# Reshaping a minibinder against TGA4

The target is the DOG1 domain of the Arabidopsis thaliana transcription factor TGA4.

Target sequence: IVAFEMEYGHWVEEQNRQICELRTVLHGQVSDIELRSLVENAMKHYFQLFRMKSAAAKIDVFYVMSGMWKTSAERFFLWIGGFRPSELLKVLLPHFDPLTDQQLLDVCNLRQSCQQAEDALSQGMEKLQHTLAESVAAGKLGEGSYIPQMTCAMERLEALVSFVNQADHLRHETLQQMHRILTTRQAARGLLALGEYFQRLRALSSSWAAR

Starting binder: SLEEYREEYLKLIEEGNWDALRSALMIFIANGADDEGFPEVSSIVREIIEKALEKMEREARRRR

Here is the predicted structure of the unmutated complex.
């Protein structure tokens, strides 16, 4: 967990570097090949975060879900340990302009598909967390047979890890589909807007503490 | 205007419509765009999140 927090700090620093590079390149004259490389690297950087989270979730899923490595402002928007894909697409949509009619349809369909998957995951997570709370409460009532309840709780904790991984898989798929639908330049603008959004969100908590 | 947005967000807090509040704030932060406008945007966002968290905490205590 301490190692994860250090890794996340380095992850944020690299993200900041990539955002700066994207901003500079988008204001300049650069080939689509160079821009594609930057877009692919930015995408890989998010995929690396999902791998880091998967490893951390095996150790402490509540730490990952709660977002204790994130700032207070980031935690307000937290959905199952990260961003909510359908809301992210809504935020990014103006930055894709101009879209062809086909691209607009594809993005809207992607957003709707994400929302359906999100609702299913949220419902499953809510039921599981409720069941887990009941198992802990039953154990606290001093019942003589504690072991079967602990085994059930452990199986439910493993299911929580699976839900966190499924949410990150949805995030991964959303970013991949966005990249497939958009031109390289549109995707670059989207990734820049996304990175700037996260930078602003993290900055809110810094000023928060200084009050 | 920024004050109209602030009043809208306060209404969402009063209604307890947390999903709508999060969606509106995300767009507000994303569009609070250049460095010149961000201090005012960030001030409103901090106020709204703080009030929302206070109400959420009160509601959680009632259920415990």
């Amino acid at each position: 967990i301490v190692a994860f927090e250090m890794e996340y700090g380095h992850w944020v620093e690299e993200q900041n570097r990539q955002i700066c590079e994207l901003r500079t390149v988008l204001h300049g004259q650069v080939s689509d090949i160079e821009l594609r490389s930057l877009v692919e690297n930015a995408m890989k950087h998010y995929f690396q975060l999902f791998r880091m989270k998967s490893a951390a979730a095996k150790i402490d899923v509540f730490y990952v879900m709660s977002g204790m490595w994130k700032t207070s402002a980031e935690r307000f928007f937290l959905w199952i340990g990260g961003f909510r894909p359908s809301e992210l697409l809504k935020v990014l949509l103006p930055h894709f302009d101009p879209l062809t009619d086909q691209q607009l349809l594809d993005v809207c369909n992607l957003r709707q598909s994400c929302q359906q998957a999100e609702d299913a995951l949220s419902q499953g997570m809510e039921k599981l967390q409720h069941t887990l709370a009941e198992s802990v409460a039953a154990g606290k009532l001093g019942e003589g047979s504690y072991i079967p309840q602990m085994t059930c709780a452990m199986e439910r904790l493993e299911a929580l890890v699976s839900f966190v991984n499924q949410a990150d898989h949805l995030r991964h798929e959303t970013l991949q589909q966005m990249h497939r639908i958009l031109t390289t330049r549109q995707a670059a603008r989207g990734l820049l807007a996304l990175g700037e959004y996260f930078q602003r969100l993290r900055a809110l908590s810094s000023s928060w503490a200084a009050r | 205007s920024l004050e109209e947005y602030r009043e809208e967000y306060l209404k969402l807090i009063e209604e307890g419509n947390w999903d709508a509040l999060r969606s509106a704030l995300m767009i507000f932060i994303a569009n609070g765009a250049d460095d010149e406008g961000f201090p005012e945007v960030s001030s409103i966002v901090r106020e709204i999140i703080e009030k929302a968290l206070e109400k959420m905490e009160r509601e959680a205590r009632r259920r415990r």

All structures and binding outcomes here are computed predictions, not laboratory measurements.

## Trial 1

Problem: What follows from mutating the binder's isoleucine 27 to tyrosine in helix 2 and isoleucine 49 to leucine in helix 3?

Solution: The pair is superior by the score and becomes the baseline. Position 27 shifts from target Lys90 to Val91 and Pro94, nonpolar partners for a ring. Position 49 trades target Phe77 for Ala73, keeping Phe76 and Trp208. Either mutation could be responsible.

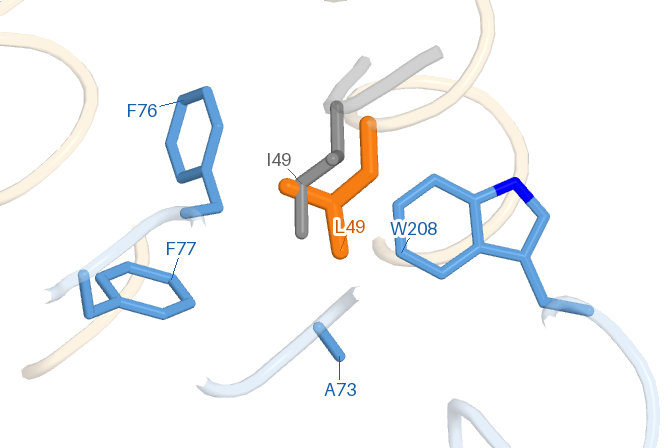
Isoleucine 49 (old, gray) to leucine (new, orange), with target Ala73, Phe76, Phe77 and Trp208 in blue. The close-ups each come from a single predicted structure, whose polar contacts are dashed; the text follows the consensus of the predictions, so the two can differ.

## Trial 2

Problem: What if we return tyrosine 27 to isoleucine?

Solution: The reversal is inferior by the score, so tyrosine stays. Isoleucine loses target Val91 and Pro94 and finds no lasting partner, suggesting that the ring's reach matters.

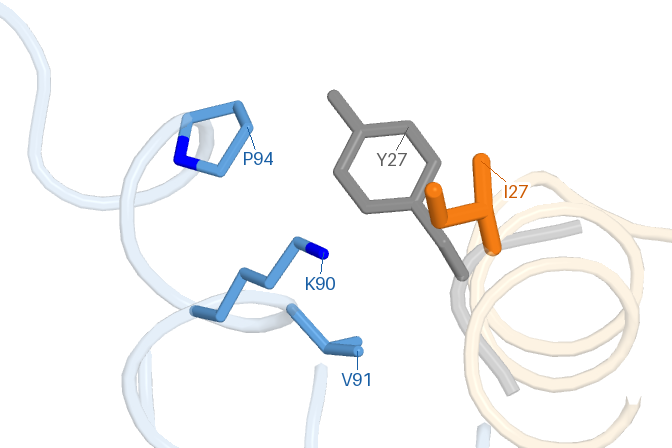
Tyrosine 27 to isoleucine, near target Lys90, Val91 and Pro94.

## Trial 3

Problem: Does mutating alanine 33 to glutamate, in the loop after helix 2, help?

Solution: By the score it is inferior, and alanine remains. Glutamate forms a salt bridge with target Arg200, which alanine only grazes, but binder Ala30 loses target Tyr197. An exposed charge pair may not repay the disturbed packing.

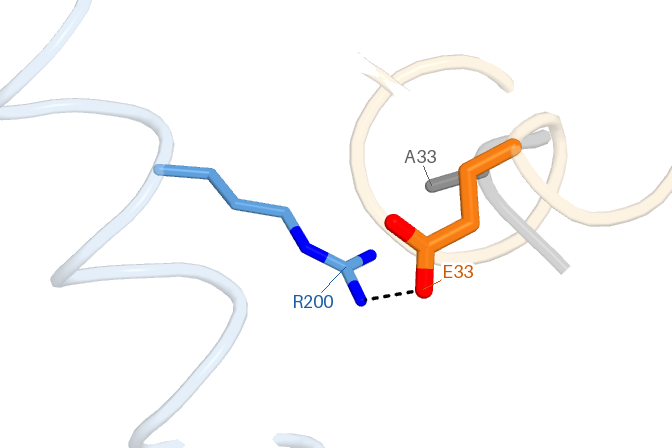
Alanine 33 to glutamate, beside target Arg200.

## Trial 4

Problem: How does isoleucine 29 to phenylalanine fare in helix 2?

Solution: It is far inferior by the score and is discarded. Isoleucine nestles among target Phe77, Tyr197, Arg200 and Leu204. With phenylalanine, the binder cannot be placed reliably, perhaps because the ring overfills this space.

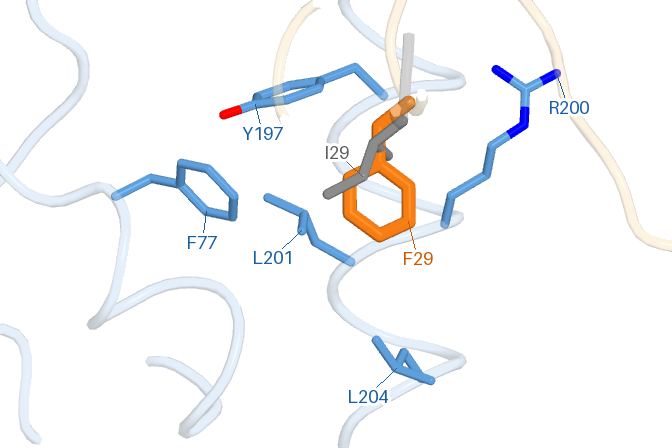
Isoleucine 29 to phenylalanine, with target Phe77, Tyr197, Arg200, Leu201 and Leu204.

## Trial 5

Problem: What do serine 42 to alanine and leucine 53 to tyrosine do in helix 3?

Solution: Far superior by the score, this design becomes the baseline. Leucine touched target Phe76 and Trp208; tyrosine keeps Phe76 and hydrogen-bonds to the backbone of Ser72 and Phe76. Position 42 still only brushes target Leu204, though alanine generally favors helices. Both effects may contribute.

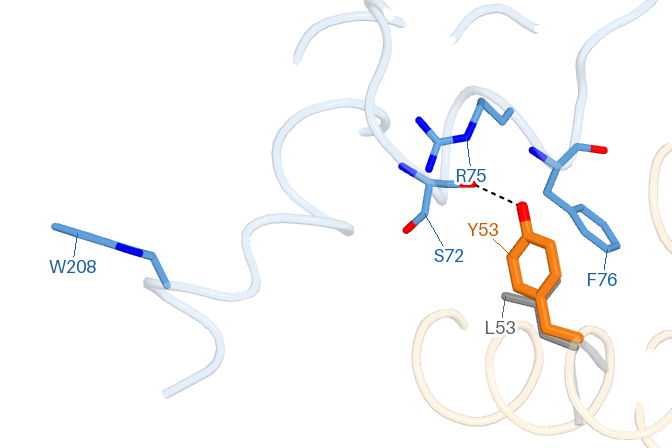
Leucine 53 to tyrosine, with target Ser72, Arg75, Phe76 and Trp208.

## Trial 6

Problem: What about methionine 26 to glutamine in helix 2, with aspartate 34 to threonine in the loop?

Solution: The combination is inferior by the score and is dropped. Glutamine keeps target Phe77 and Tyr197, hydrogen-bonding to the latter, but gives up Glu87 and Val91. Target Arg200 loses its bonds to the backbone of binder residues 33 and 34 and its salt bridge with binder Asp35, a plausible cost.

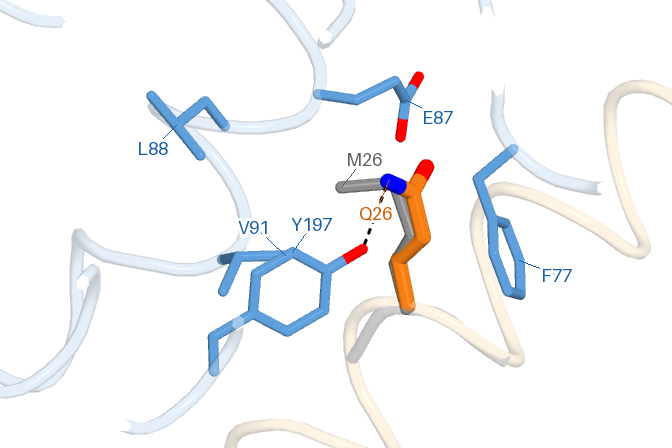
Methionine 26 to glutamine, among target Phe77, Glu87, Val91 and Tyr197.

## Trial 7

Problem: How does the binder respond to alanine 33 to glycine in the loop and arginine 46 to isoleucine in helix 3?

Solution: It is about level by the score, so the baseline stands. Glycine preserves the backbone bond to target Arg200. Position 46 exchanges hydrogen bonds to the backbone of target Ala203 and Leu204 for added contact with Ser207, Trp208 and Arg211. Gains and losses may cancel.

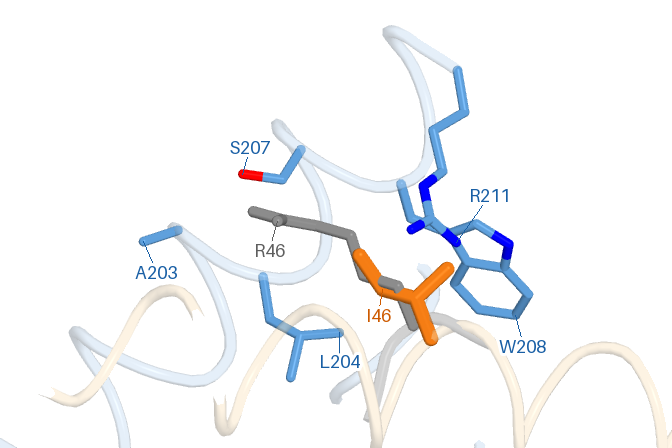
Arginine 46 to isoleucine, with target Ala203, Leu204, Ser207, Trp208 and Arg211.

## Trial 8

Problem: Is anything gained from serine 23 to tyrosine in helix 2 and leucine 49 to isoleucine in helix 3?

Solution: The result is inferior by the score, and neither is kept. Tyrosine rests against target Lys90 and Val91 but forfeits serine's hydrogen bonds to Glu87 and Lys90. Isoleucine adds target Phe77, while binder Arg22 loses its bond to the target Phe76 backbone. The lost polar contacts may outweigh the new packing.

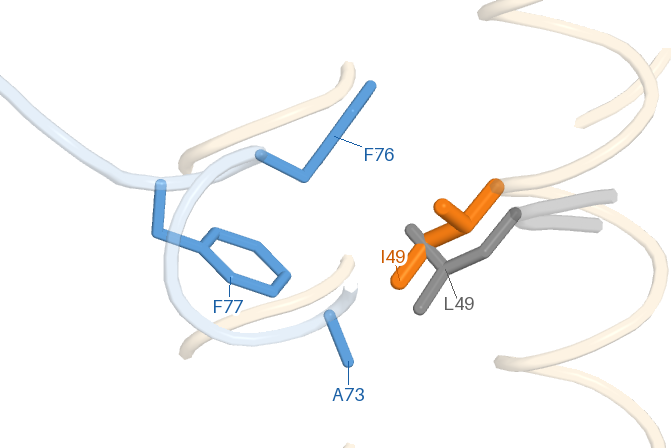
Leucine 49 to isoleucine, near target Ala73, Phe76 and Phe77.

## Trial 9

Problem: What comes of alanine 33 to glutamine in the loop and valine 45 to tyrosine in helix 3?

Solution: This pair is far inferior by the score, leaving the baseline unchanged. Position 33 retains its backbone bond to target Arg200, and position 45 still meets target Leu204. Helix 2 contacts shift, with binder Tyr27 leaving target Pro94, but the contacts do not clearly explain so large a drop.

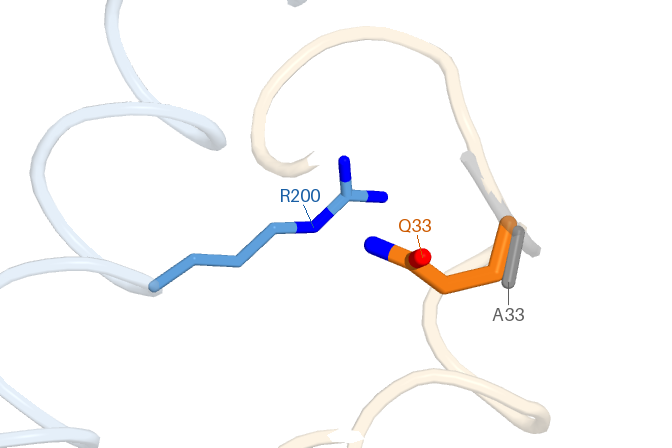
Alanine 33 to glutamine, beside target Arg200.

## Trial 10

Problem: What if methionine 26 to glutamine is paired with glutamate 50 to aspartate in helix 3?

Solution: The design is slightly superior by the score, and both mutations carry forward. Glutamine again hydrogen-bonds to target Tyr197. Aspartate touches and hydrogen-bonds to target Trp208, where glutamate had no consistent partner. Unlike in trial 6, the loop keeps hold of target Arg200, which may help explain the difference.

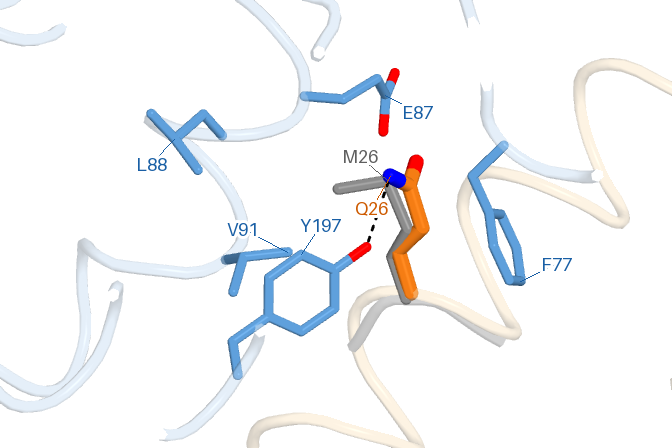
Methionine 26 to glutamine, with target Phe77, Glu87, Val91 and Tyr197.

## Trial 11

Problem: Does alanine 30 to valine in helix 2 combine well with arginine 46 to isoleucine?

Solution: By the score it is roughly a tie, and the baseline stays. Valine adds contact with target Val91, while isoleucine again gives up arginine's hydrogen bonds and lies along target Leu204, Ser207, Trp208 and Arg211. Binder Ala33 loses its bond to target Arg200, possibly offsetting any gain.

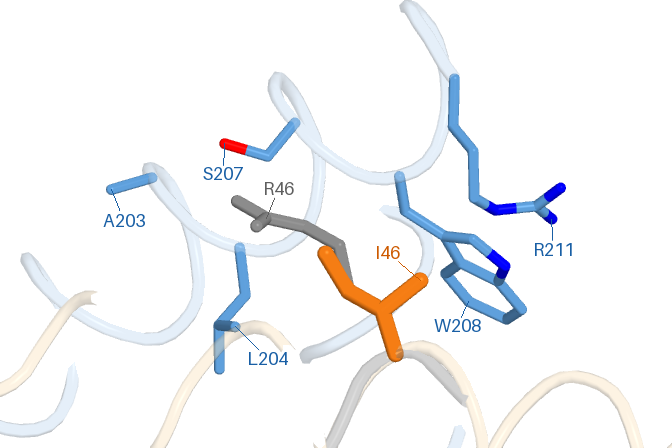
Arginine 46 to isoleucine, near target Leu204, Ser207, Trp208 and Arg211.

## Trial 12

Problem: Does leucine 25 to isoleucine in helix 2 make a difference?

Solution: It proves inferior by the score, so leucine is retained. Both isomers touch target Phe77, but binder Gln26 loses packing against target Tyr197, and binder Asp35 comes near the like-charged target Glu196. Branching closer to the backbone may nudge the binder out of position.

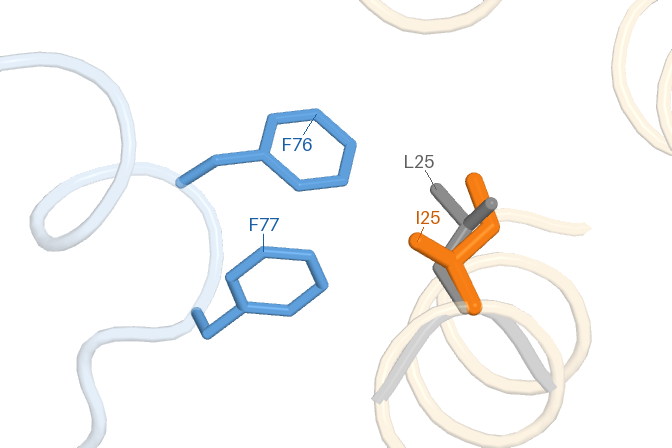
Leucine 25 to isoleucine, beside target Phe76 and Phe77.

## Trial 13

Problem: What does arginine 46 to isoleucine do alone?

Solution: It is superior by the score and joins the baseline. Isoleucine keeps contact with target Leu204, Ser207 and Trp208 without arginine's hydrogen bonds. A compact, uncharged side chain may better suit this largely nonpolar patch near target Arg211. The result also implies that valine at position 30 cancels the benefit in trial 11.

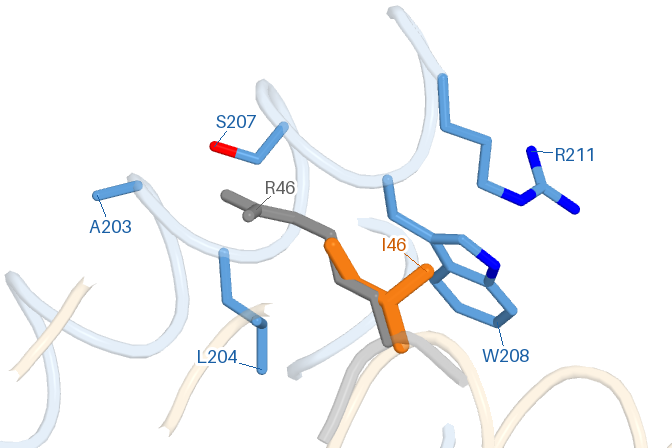
Arginine 46 to isoleucine, among target Ala203, Leu204, Ser207, Trp208 and Arg211.

## Trial 14

Problem: How do phenylalanine 38 to tryptophan and aspartate 50 to glutamate fare in helix 3?

Solution: Together they are inferior by the score and are set aside. Tryptophan keeps target Arg200 and adds Leu204. Glutamate still bonds to target Trp208 but lacks aspartate's salt bridge with Arg211. Binder Ala30 and Asp34 also lose backbone bonds to target Arg200, so the cost could arise at either site.

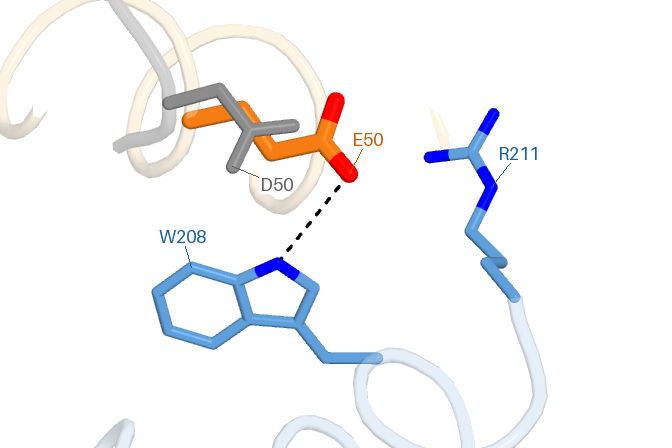
Aspartate 50 to glutamate, with target Trp208 and Arg211.

## Trial 15

Problem: What happens with phenylalanine 38 to aspartate and valine 45 to isoleucine, both in helix 3?

Solution: The design is far inferior by the score, and the baseline holds. Isoleucine meets target Leu204 as valine does, but aspartate loses the ring's contact with target Arg200. Binder Ala33, Asp34 and Asp35 lose their bonds to that arginine too, suggesting that phenylalanine helps position it, although the mutations are not tested separately.

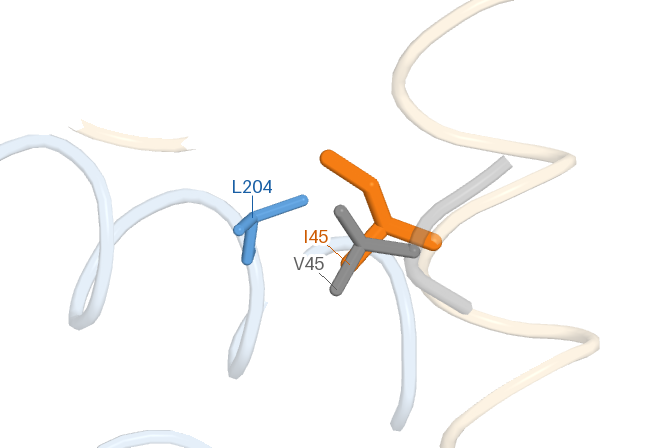
Valine 45 to isoleucine, beside target Leu204.

## What the target wants

The best design comes from trial 13. It is far superior to the start by the score, with a confidently predicted interface, and carries Gln26, Tyr27, Ala42, Ile46, Leu49, Asp50 and Tyr53 as its changes.

Final binder: SLEEYREEYLKLIEEGNWDALRSALQYFIANGADDEGFPEVASIVIEILDKAYEKMEREARRRR

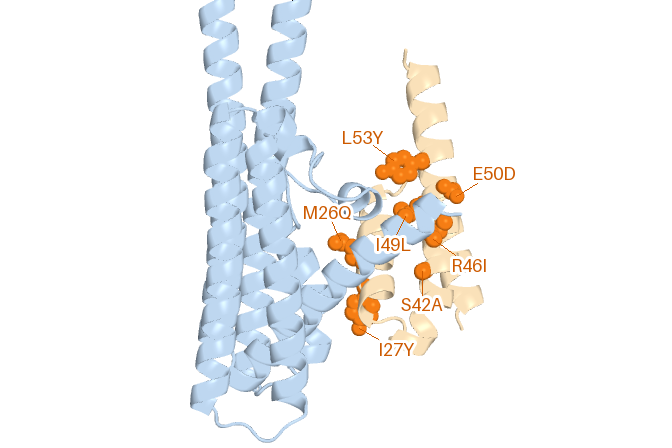
The final complex, with the target pale blue, the binder pale orange and side chains that differ from the start as orange spheres.

The predictions favor closely fitted nonpolar side chains over the target's aromatic surface. In helix 2, Leu25 covers target Phe77, Ile29 fits among target Phe77, Tyr197, Leu201 and Leu204, and Tyr27 reaches target Pro94. In helix 3, Val45, Ile46, Leu49 and Tyr53 together cover target Leu204, Trp208 and Phe76. Single mutations support Leu25, Tyr27, Ile29 and Ile46 most directly.

Around this core, the predictions favor keeping the polar anchors. Target Arg200 is held by the binder's backbone at positions 29, 30, 33 and 34, and by the Asp35 and Phe38 side chains. Short polar residues serve at the edges, with binder Ser23 bonding to target Glu87 and Lys90, and binder Asp50 to target Trp208 and Arg211.

They disfavor phenylalanine at binder position 29, isoleucine at 25 or 27, and glutamate at 33. Paired mutations also cast doubt on aspartate at 38 and tyrosine at 23 or 45. Across these trials, a new contact often fails to improve predicted binding when established contacts are disturbed along the way.